Substitutions in a minibinder against a DUF4312 family protein

The target, a DUF4312 family protein from Paenibacillus larvae: MLREETLTLELHGKGNTKEQAFRQIFQQIQPAIKKQISEPPIWIEPLDMQVISAKESSCTERFMGFLFPRKKYTYEVQAKVTVRLCCIEMSKIVFDKEHEVLTPAQRVMKLR

The starting binder, 80 residues long: SLPEMYLKKAREVLGRARELLKIEGLSNNEEGFLMLIDYQLTKMINSFDKDEDKEVRAIRKGVRRIDKKVQKKAKKLLNQ

Predicted structure:
Amino acid sequence: MLREETLTLELHGKGNTKEQAFRQIFQQIQPAIKKQISEPPIWIEPLDMQVISAKESSCTERFMGFLFPRKKYTYEVQAKVTVRLCCIEMSKIVFDKEHEVLTPAQRVMKLR
Amino acid sequence: SLPEMYLKKAREVLGRARELLKIEGLSNNEEGFLMLIDYQLTKMINSFDKDEDKEVRAIRKGVRRIDKKVQKKAKKLLNQ
């Protein structure tokens, strides 16, 4: 039996690009879920993204105080991510193999 | 096969989300949400061959719900 549950996670990500900062957030979703539920979900559905804070910082880096100035960008994102989890509630332990007796068509005929 | 049909739909929704990400002027919420859709669909597509038929219903349902959200967002963005 499939079971659905909604979870909101507050996560922080950092990177040299926006994409990297968000990806760091996304990579934390599954570990955070594992801490809260015992069974891993088979599907994690995005429901909502609410960015609480998004910061871009830059600084100029120089080697030896005078050569090759370069801008370095840092992006930091704090977000609330809401997801729907789909988990298997049914036991996976009981596995019963029986001899096939009838095809589906034969089964219908026999019952009638 | 039925799992391959659902995988095709997931790839279509993924492609649509990626096209929306090319639009200029997206809010941080919009950009983050579309990127999250991209991330989750990509993971599902890459791992789908390992799943059994009993899990296909949950994936189909989730992909349909994501498709509706992407279409709704596309309509809103194109009307602006």
């Amino acid at each position: 039996m499939l079971r659905e549950e909604t979870l909101t996670l507050e996560l922080h990500g950092k990177g040299n690009t926006k994409e990297q900062a968000f990806r760091q957030i996304f990579q934390q979703i599954q570990p955070a879920i594992k801490k809260q539920i015992s069974e891993p979900p088979i599907w994690i559905e995005p429901l909502d993204m609410q960015v609480i804070s998004a910061k871009e910082s830059s600084c100029t880096e120089r080697f030896m105080g005078f050569l090759f100035p370069r801008k370095k960008y840092t992006y930091e994102v704090q977000a609330k991510v809401t997801v729907r989890l789909c988990c298997i509630e049914m036991s996976k332990i009981v596995f019963d193999k029986e001899h096939e007796v009838l095809t589906p068509a034969q089964r219908v005929m026999k019952l009638r | 096969s039925l799992p391959e049909m659902y995988l095709k739909k997931a790839r279509e929704v993924l492609g649509r989300a990626r096209e929306l990400l090319k639009i200029e002027g997206l809010s941080n919420n919009e950009e983050g949400f579309l990127m999250l859709i991209d991330y989750q669909l990509t993971k599902m597509i890459n791992s789908f061959d390992k799943d059994e038929d009993k899990e296909v219903r949950a994936i189909r349902k989730g992909v349909r719900r994501i498709d509706k959200k992407v279409q709704k967002k596309a309509k809103k963005l194109l009307n602006q």

The site spanned a helix and the neighbouring strands of the target. Binder helix 2 lay across target Phe22, Phe26 and the stretch from Trp43 to Val51, while helix 3 ran over the strands around target Ile42, Glu45 and Arg84. All structures and outcomes here came from computation, and none was confirmed by experiment. Every substitution was made in the binder, and each trial was compared with its parent, the best design up to that point.

1. The predicted outcome for Glu31Asp/Leu36Tyr/Glu55His, against the starting design, was a gain. The shorter Asp31 kept the salt bridge to target Lys18 without sitting close to the like charge of Glu19. Tyr36 reached beyond target Phe26 and Pro46 to Ile29 and Val81, whereas His55 lost target Ile88 and only grazed Ile42. Less repulsion or broader packing could have been responsible, and all three substitutions were carried forward.

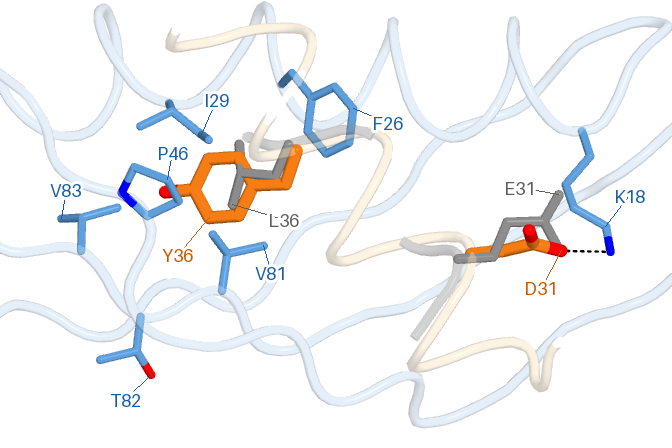
Leu36Tyr and Glu31Asp, with old side chains in gray, new ones in orange and target residues, including Lys18, Phe26 and Pro46, in blue. The close-ups each come from a single predicted structure, whose polar contacts are dashed; some don't hold up in repeat predictions, and the text doesn't count them.

2. Asn28Tyr/Phe33Asn/Arg65Asn, set against the parent, was computed to be far worse. The variant could not be placed reliably, so only the old contacts offer clues. Binder Asn28 had rested on target Val51, Phe33 had covered the strand from Pro46 to Met49, and Arg65 had paired with target Glu4 and Glu45. Removing both an aromatic face and a bridging charge was plausibly too costly.

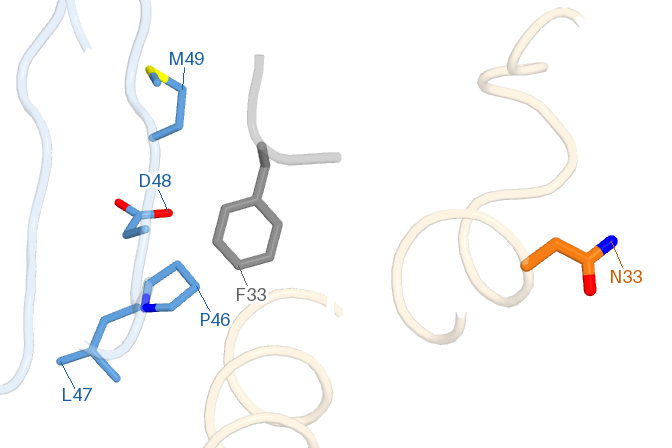
Phe33Asn laid onto the parent's pose, beside target Pro46 to Met49.

3. Relative to the parent, His55Glu/Ile59Phe strengthened the modelled association. The restored Glu55 lay against target Ile42 again, and Phe59 reached target Trp43, where isoleucine had made no steady contact. Aromatic packing on the indole is an attractive explanation, though it was not tested alone. This became the parent, even though binder Phe33 slipped off target Pro46 and Met49.

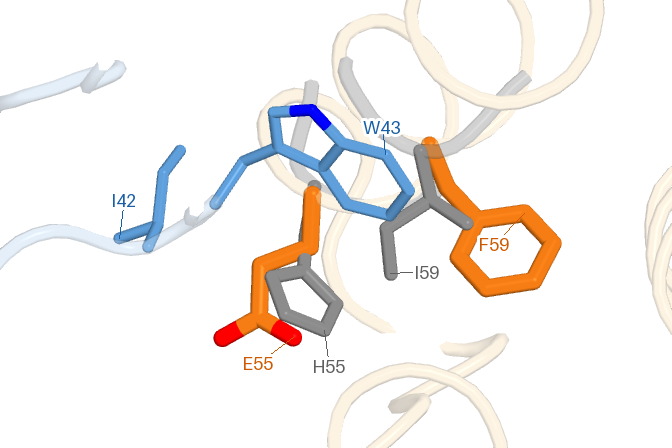
His55Glu and Ile59Phe with target Ile42 and Trp43.

4. With Gly32Ala/Phe59Leu/Gly62Ala, the interaction was predicted to be strongly disfavoured. Both new methyl groups found partners, Ala32 on target Phe22 and Met49, and Ala62 on target Trp43. Leu59, however, lost hold of Trp43, and binder Asn28 and Tyr36 lost hydrogen bonds to target Lys18 and the Thr82 backbone, respectively. Crowding under helix 2, the missing ring, or both may have outweighed the added packing.

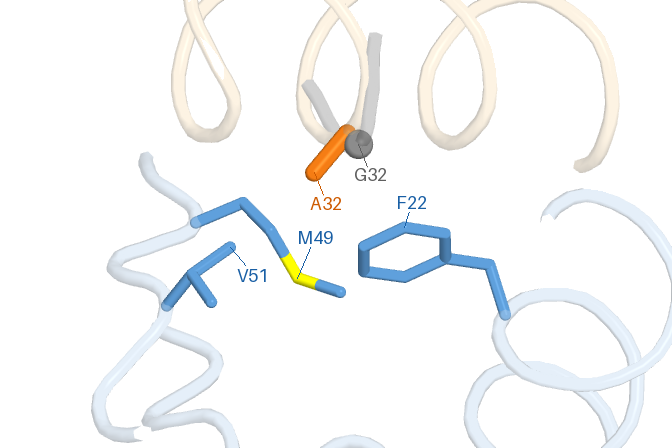
Gly32Ala with target Phe22, Met49 and Val51.

5. The modelling suggested that Gly32Ile/Ile66Tyr greatly hindered recognition. Ile32 pressed against target Phe22, Phe26 and Met49, and Tyr66 added a hydrogen bond to the backbone of target Ile44. Yet binder Asn28 again let go of target Lys18, and Asn29 stopped packing against target Val51, as it also had with Ala32. I suspect that a side chain at position 32 displaced the start of helix 2.

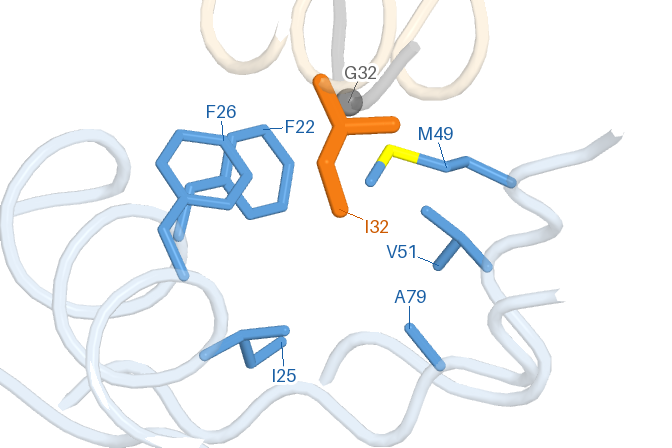
Gly32Ile among target Phe22, Phe26, Met49 and Val51.

6. For Gly32Pro/Phe33Ile/Ile37Leu, the predicted result against the parent was a large loss. No dependable arrangement of the complex emerged. In the parent, Phe33 had covered target Leu47 and Asp48, and Ile37 had touched target Pro46. Proline lacks the amide hydrogen that a helix uses and may have distorted this segment, although the two reshaped neighbours could also have contributed.

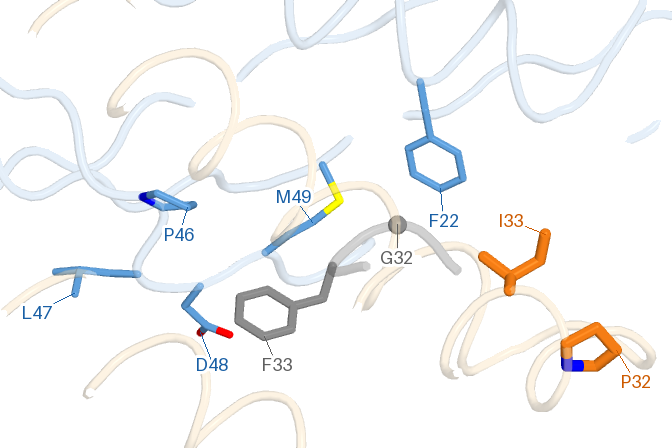
Phe33Ile and Gly32Pro laid onto the parent's pose, near target Phe22 and Pro46 to Met49.

7. Phe33Arg/Phe59Val came out far worse than the parent in the calculation. Its position on the target was uncertain, so no new contacts could be assigned. The pair removed one ring from target Leu47 and Asp48 and another from target Trp43. A flexible cation and a small branched side chain were presumably poor replacements for those flat surfaces.

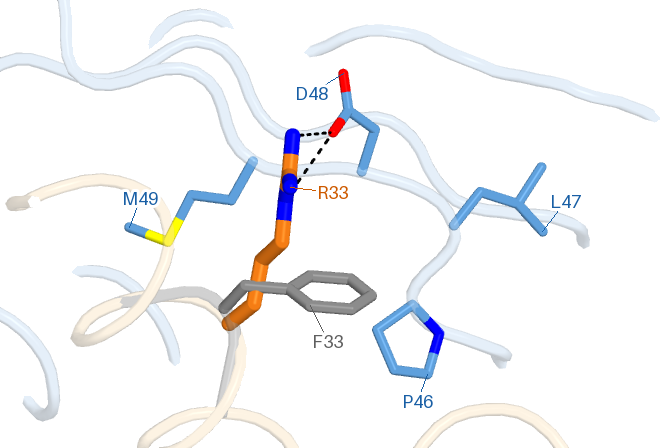
Phe33Arg with target Pro46, Leu47, Asp48 and Met49.

8. Compared with the parent, Met35Lys/Tyr36Arg/Leu41Phe sharply weakened the predicted association. The binder found no convincing placement. Met35 had lain on target Glu19, Phe22 and Phe26, and Tyr36 on a patch including Phe26, Ile29 and Val81, while Leu41 had only brushed target Trp43. Putting two charges against a largely hydrophobic surface seems the likeliest cause.

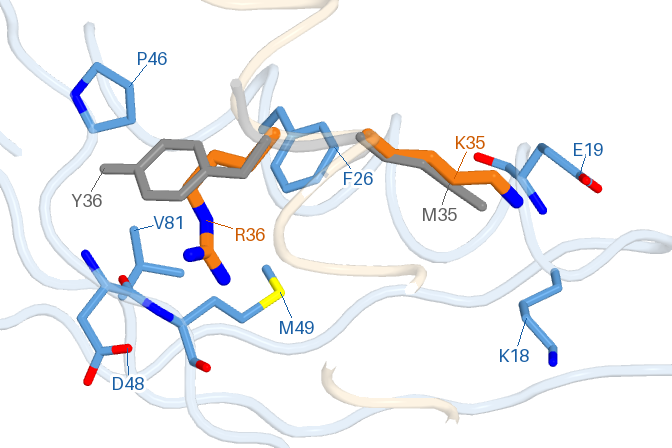
Tyr36Arg and Met35Lys laid onto the parent's pose, near target Glu19, Phe26, Pro46 and Val81.

9. Under Tyr36Ser/Arg65Tyr, the computed interaction was essentially unaffected, and the parent stayed. Ser36 retained only target Phe26 and Pro46. Tyr65 gave up the salt bridges to target Glu4 and Glu45, but it added packing on Trp43 and removed a like charge near Arg84. Either gains and losses cancelled, or the long reach of Tyr36 was worth less than it looked.

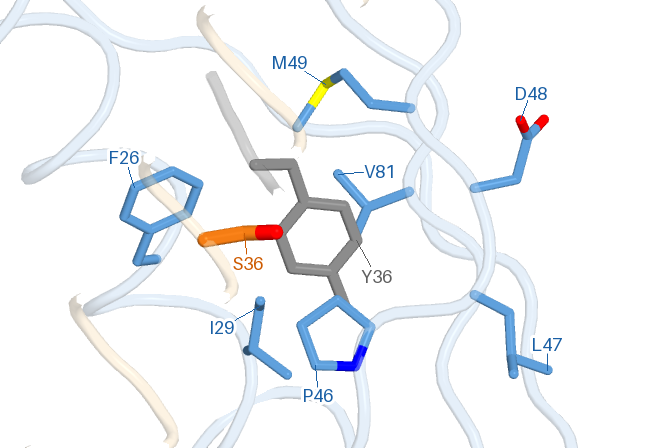
Tyr36Ser with target Phe26, Ile29, Pro46 and Val81.

10. The prediction indicated that Tyr36Leu/Gly62Val enhanced recognition. Val62 sat on target Trp43 and Glu45, which glycine had hardly touched, while Leu36 returned to its smaller footprint on target Phe26 and Pro46. Binder Phe33 regained target Pro46 and Met49, and Glu55 gained a backbone hydrogen bond to target Trp43. Filling the gap under helix 3 probably helped, but helix 2 may also have settled better. Both substitutions passed into the new parent.

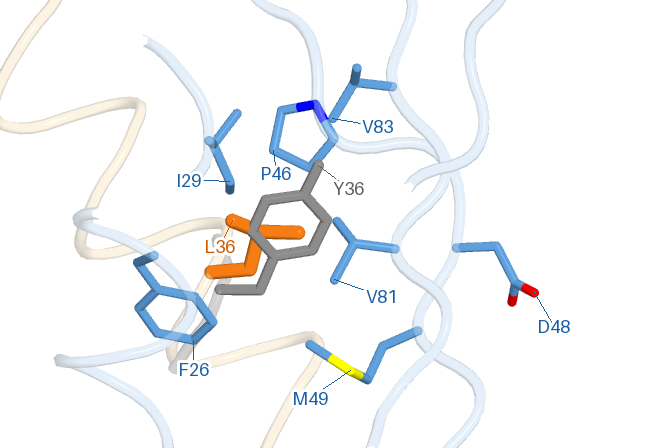
Tyr36Leu with target Phe26, Ile29, Pro46 and Met49.

11. The modelled outcome for Gly32Val/Phe59Met, measured against that parent, was a loss. Met59 still reached target Trp43, and Val32 contacted target Phe22, Met49 and Val51. Meanwhile binder Asp31 lost its salt bridge to target Lys18, and Asn28 and Ile37 came away from target Val51 and Pro46, respectively. Once more, bulk at position 32 appeared to make contacts at its neighbours' expense.

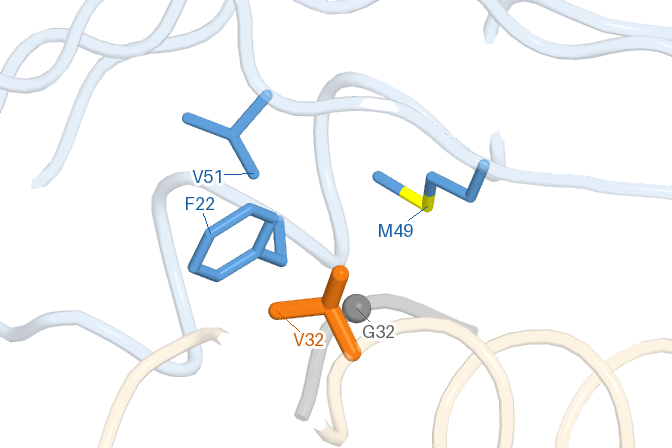
Gly32Val with target Phe22, Met49 and Val51.

12. Lys54Glu/Val62Ile was computed to be about equivalent to the parent and was not kept. Glu54 stayed on target Ile88 and added a hydrogen bond to the backbone of target Met1. Ile62 held target Trp43 and Glu45 and extended to Cys86. There seemed to be room for a slightly larger branched side chain, with no evident reward.

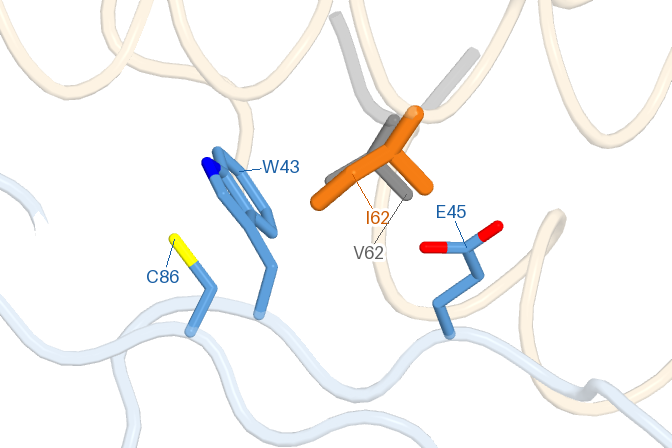
Val62Ile with target Trp43, Glu45 and Cys86.

13. Relative to the parent, Asp31Arg/Glu55Arg did not appreciably alter the predicted association. Arg31 lost the salt bridge to target Lys18 and found no lasting partner. Arg55 kept target Ile42 and the backbone hydrogen bond, trading packing on target Ile88 for Trp43. Tolerance of both charge reversals argued that neither acid was essential, although compensation was possible.

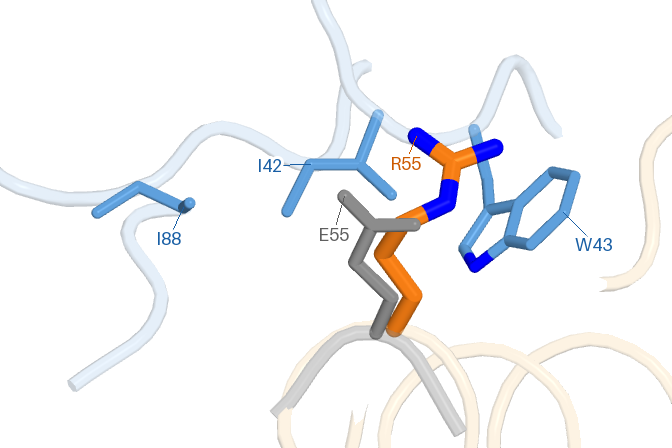
Glu55Arg with target Ile42, Trp43 and Ile88.

14. With Gln40Lys/Glu55Gln, binding was expected to be much the same. Lys40 lay along target Ile44 and Pro46 as glutamine had, presumably through its methylene groups, and Gln55 made the same contacts as Arg55 had. Binder Lys43 lost its hydrogen bond to target Gln30 without a visible net cost.

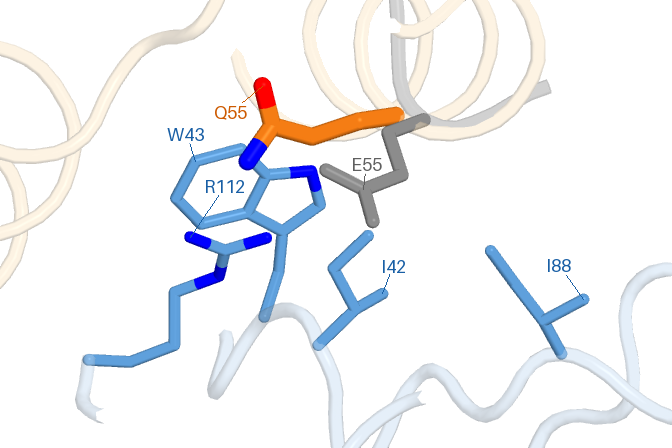
Glu55Gln with target Ile42, Trp43, Ile88 and Arg112.

15. The modelling suggested that Asp31Glu/Phe48Leu had little effect on recognition. Either acid at position 31 bridged to target Lys18, which cautions against crediting the first trial's gain to aspartate alone. Leu48, in a binder loop, made fuller contact with target Trp43 than phenylalanine had, but the variant did not displace the parent.

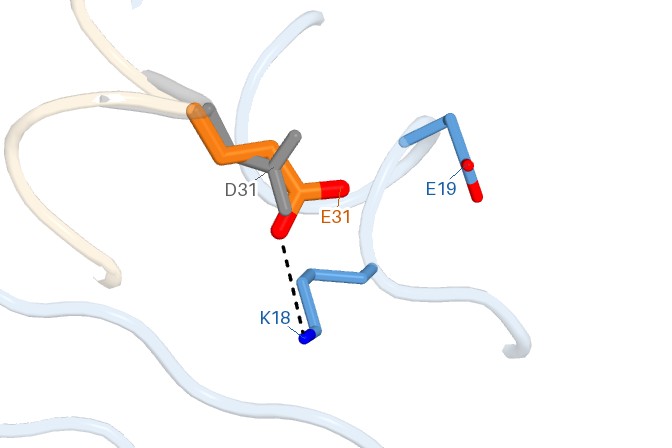
Asp31Glu with target Lys18 and Glu19.

16. For Phe33Leu/Ile37Val, the predicted comparison with the parent was a wash. Leu33 kept only Asp48 of the target stretch from Pro46 to Met49, while Val37 still touched Pro46. Binder Lys69 exchanged its salt bridge to target Glu45 for a hydrogen bond to the Leu47 backbone. The contacts do not readily explain why shedding this much packing cost so little.

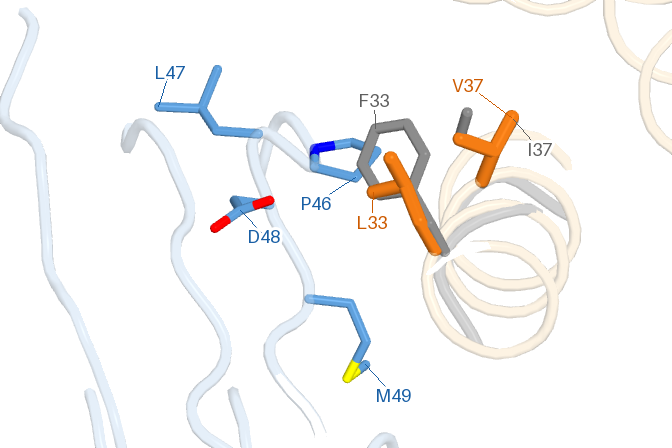
Phe33Leu and Ile37Val beside target Pro46 to Met49.

17. Phe59Tyr/Ile66Val/Lys69Arg came out about level with the parent in the calculation and was not adopted. Tyr59 preserved an aromatic contact with target Trp43, and the shorter Val66 drew back from target Pro46. Arg69 lost packing on target Leu47 but kept both the salt bridge to Glu45 and the proximity to Arg84. These conservative substitutions left the chemistry largely intact.

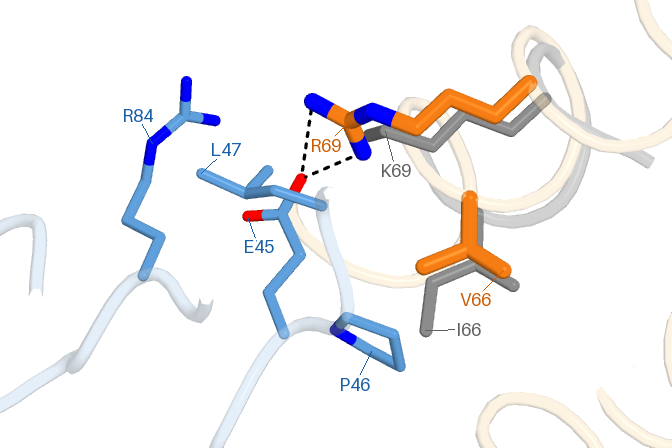
Lys69Arg and Ile66Val with target Glu45, Pro46, Leu47 and Arg84.

The best design overall was the one from trial 10: SLPEMYLKKAREVLGRARELLKIEGLSNNEDGFLMLIDYQLTKMINSFDKDEDKEVRAFRKVVRRIDKKVQKKAKKLLNQ

It differed from the start by Glu31Asp/Ile59Phe/Gly62Val, since positions 36 and 55 had reverted. Its predicted binding was far better than that of the starting design, and its interface was modelled with confidence.

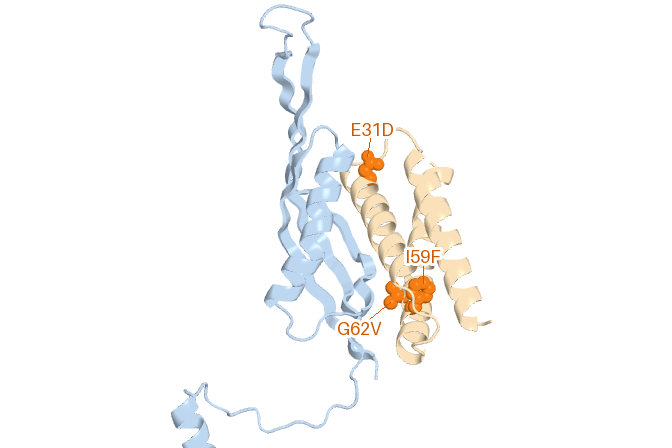
The final complex, with the target in pale blue, the binder in pale orange and side chains that differ from the start as orange spheres.

The predictions favoured a binder that surrounds target Trp43 from helix 3, with an aromatic ring at position 59 (phenylalanine or tyrosine) and a branched hydrophobic residue at 62 (valine or isoleucine). On helix 2, they favoured glycine at 32 and nonpolar Met35 and Leu36 over the patch formed by target Phe22, Phe26 and Pro46, with phenylalanine or leucine at 33 along the strand. Around this core, binder Asp31 paired with target Lys18, and binder Lys61, Arg65 and Lys69 met target Glu4 or Glu45. The charges at binder positions 31, 54, 55 and 65 nevertheless appeared negotiable.

The things to avoid, on these predictions, are any side chain at binder position 32, positive charges at 35 and 36, a polar residue at 33, and loss of the ring at 59. Each was tested only alongside other substitutions, so these remain inferences. The case is strongest for Gly32, where every replacement tried belonged to a poorer variant, even when it added contacts of its own.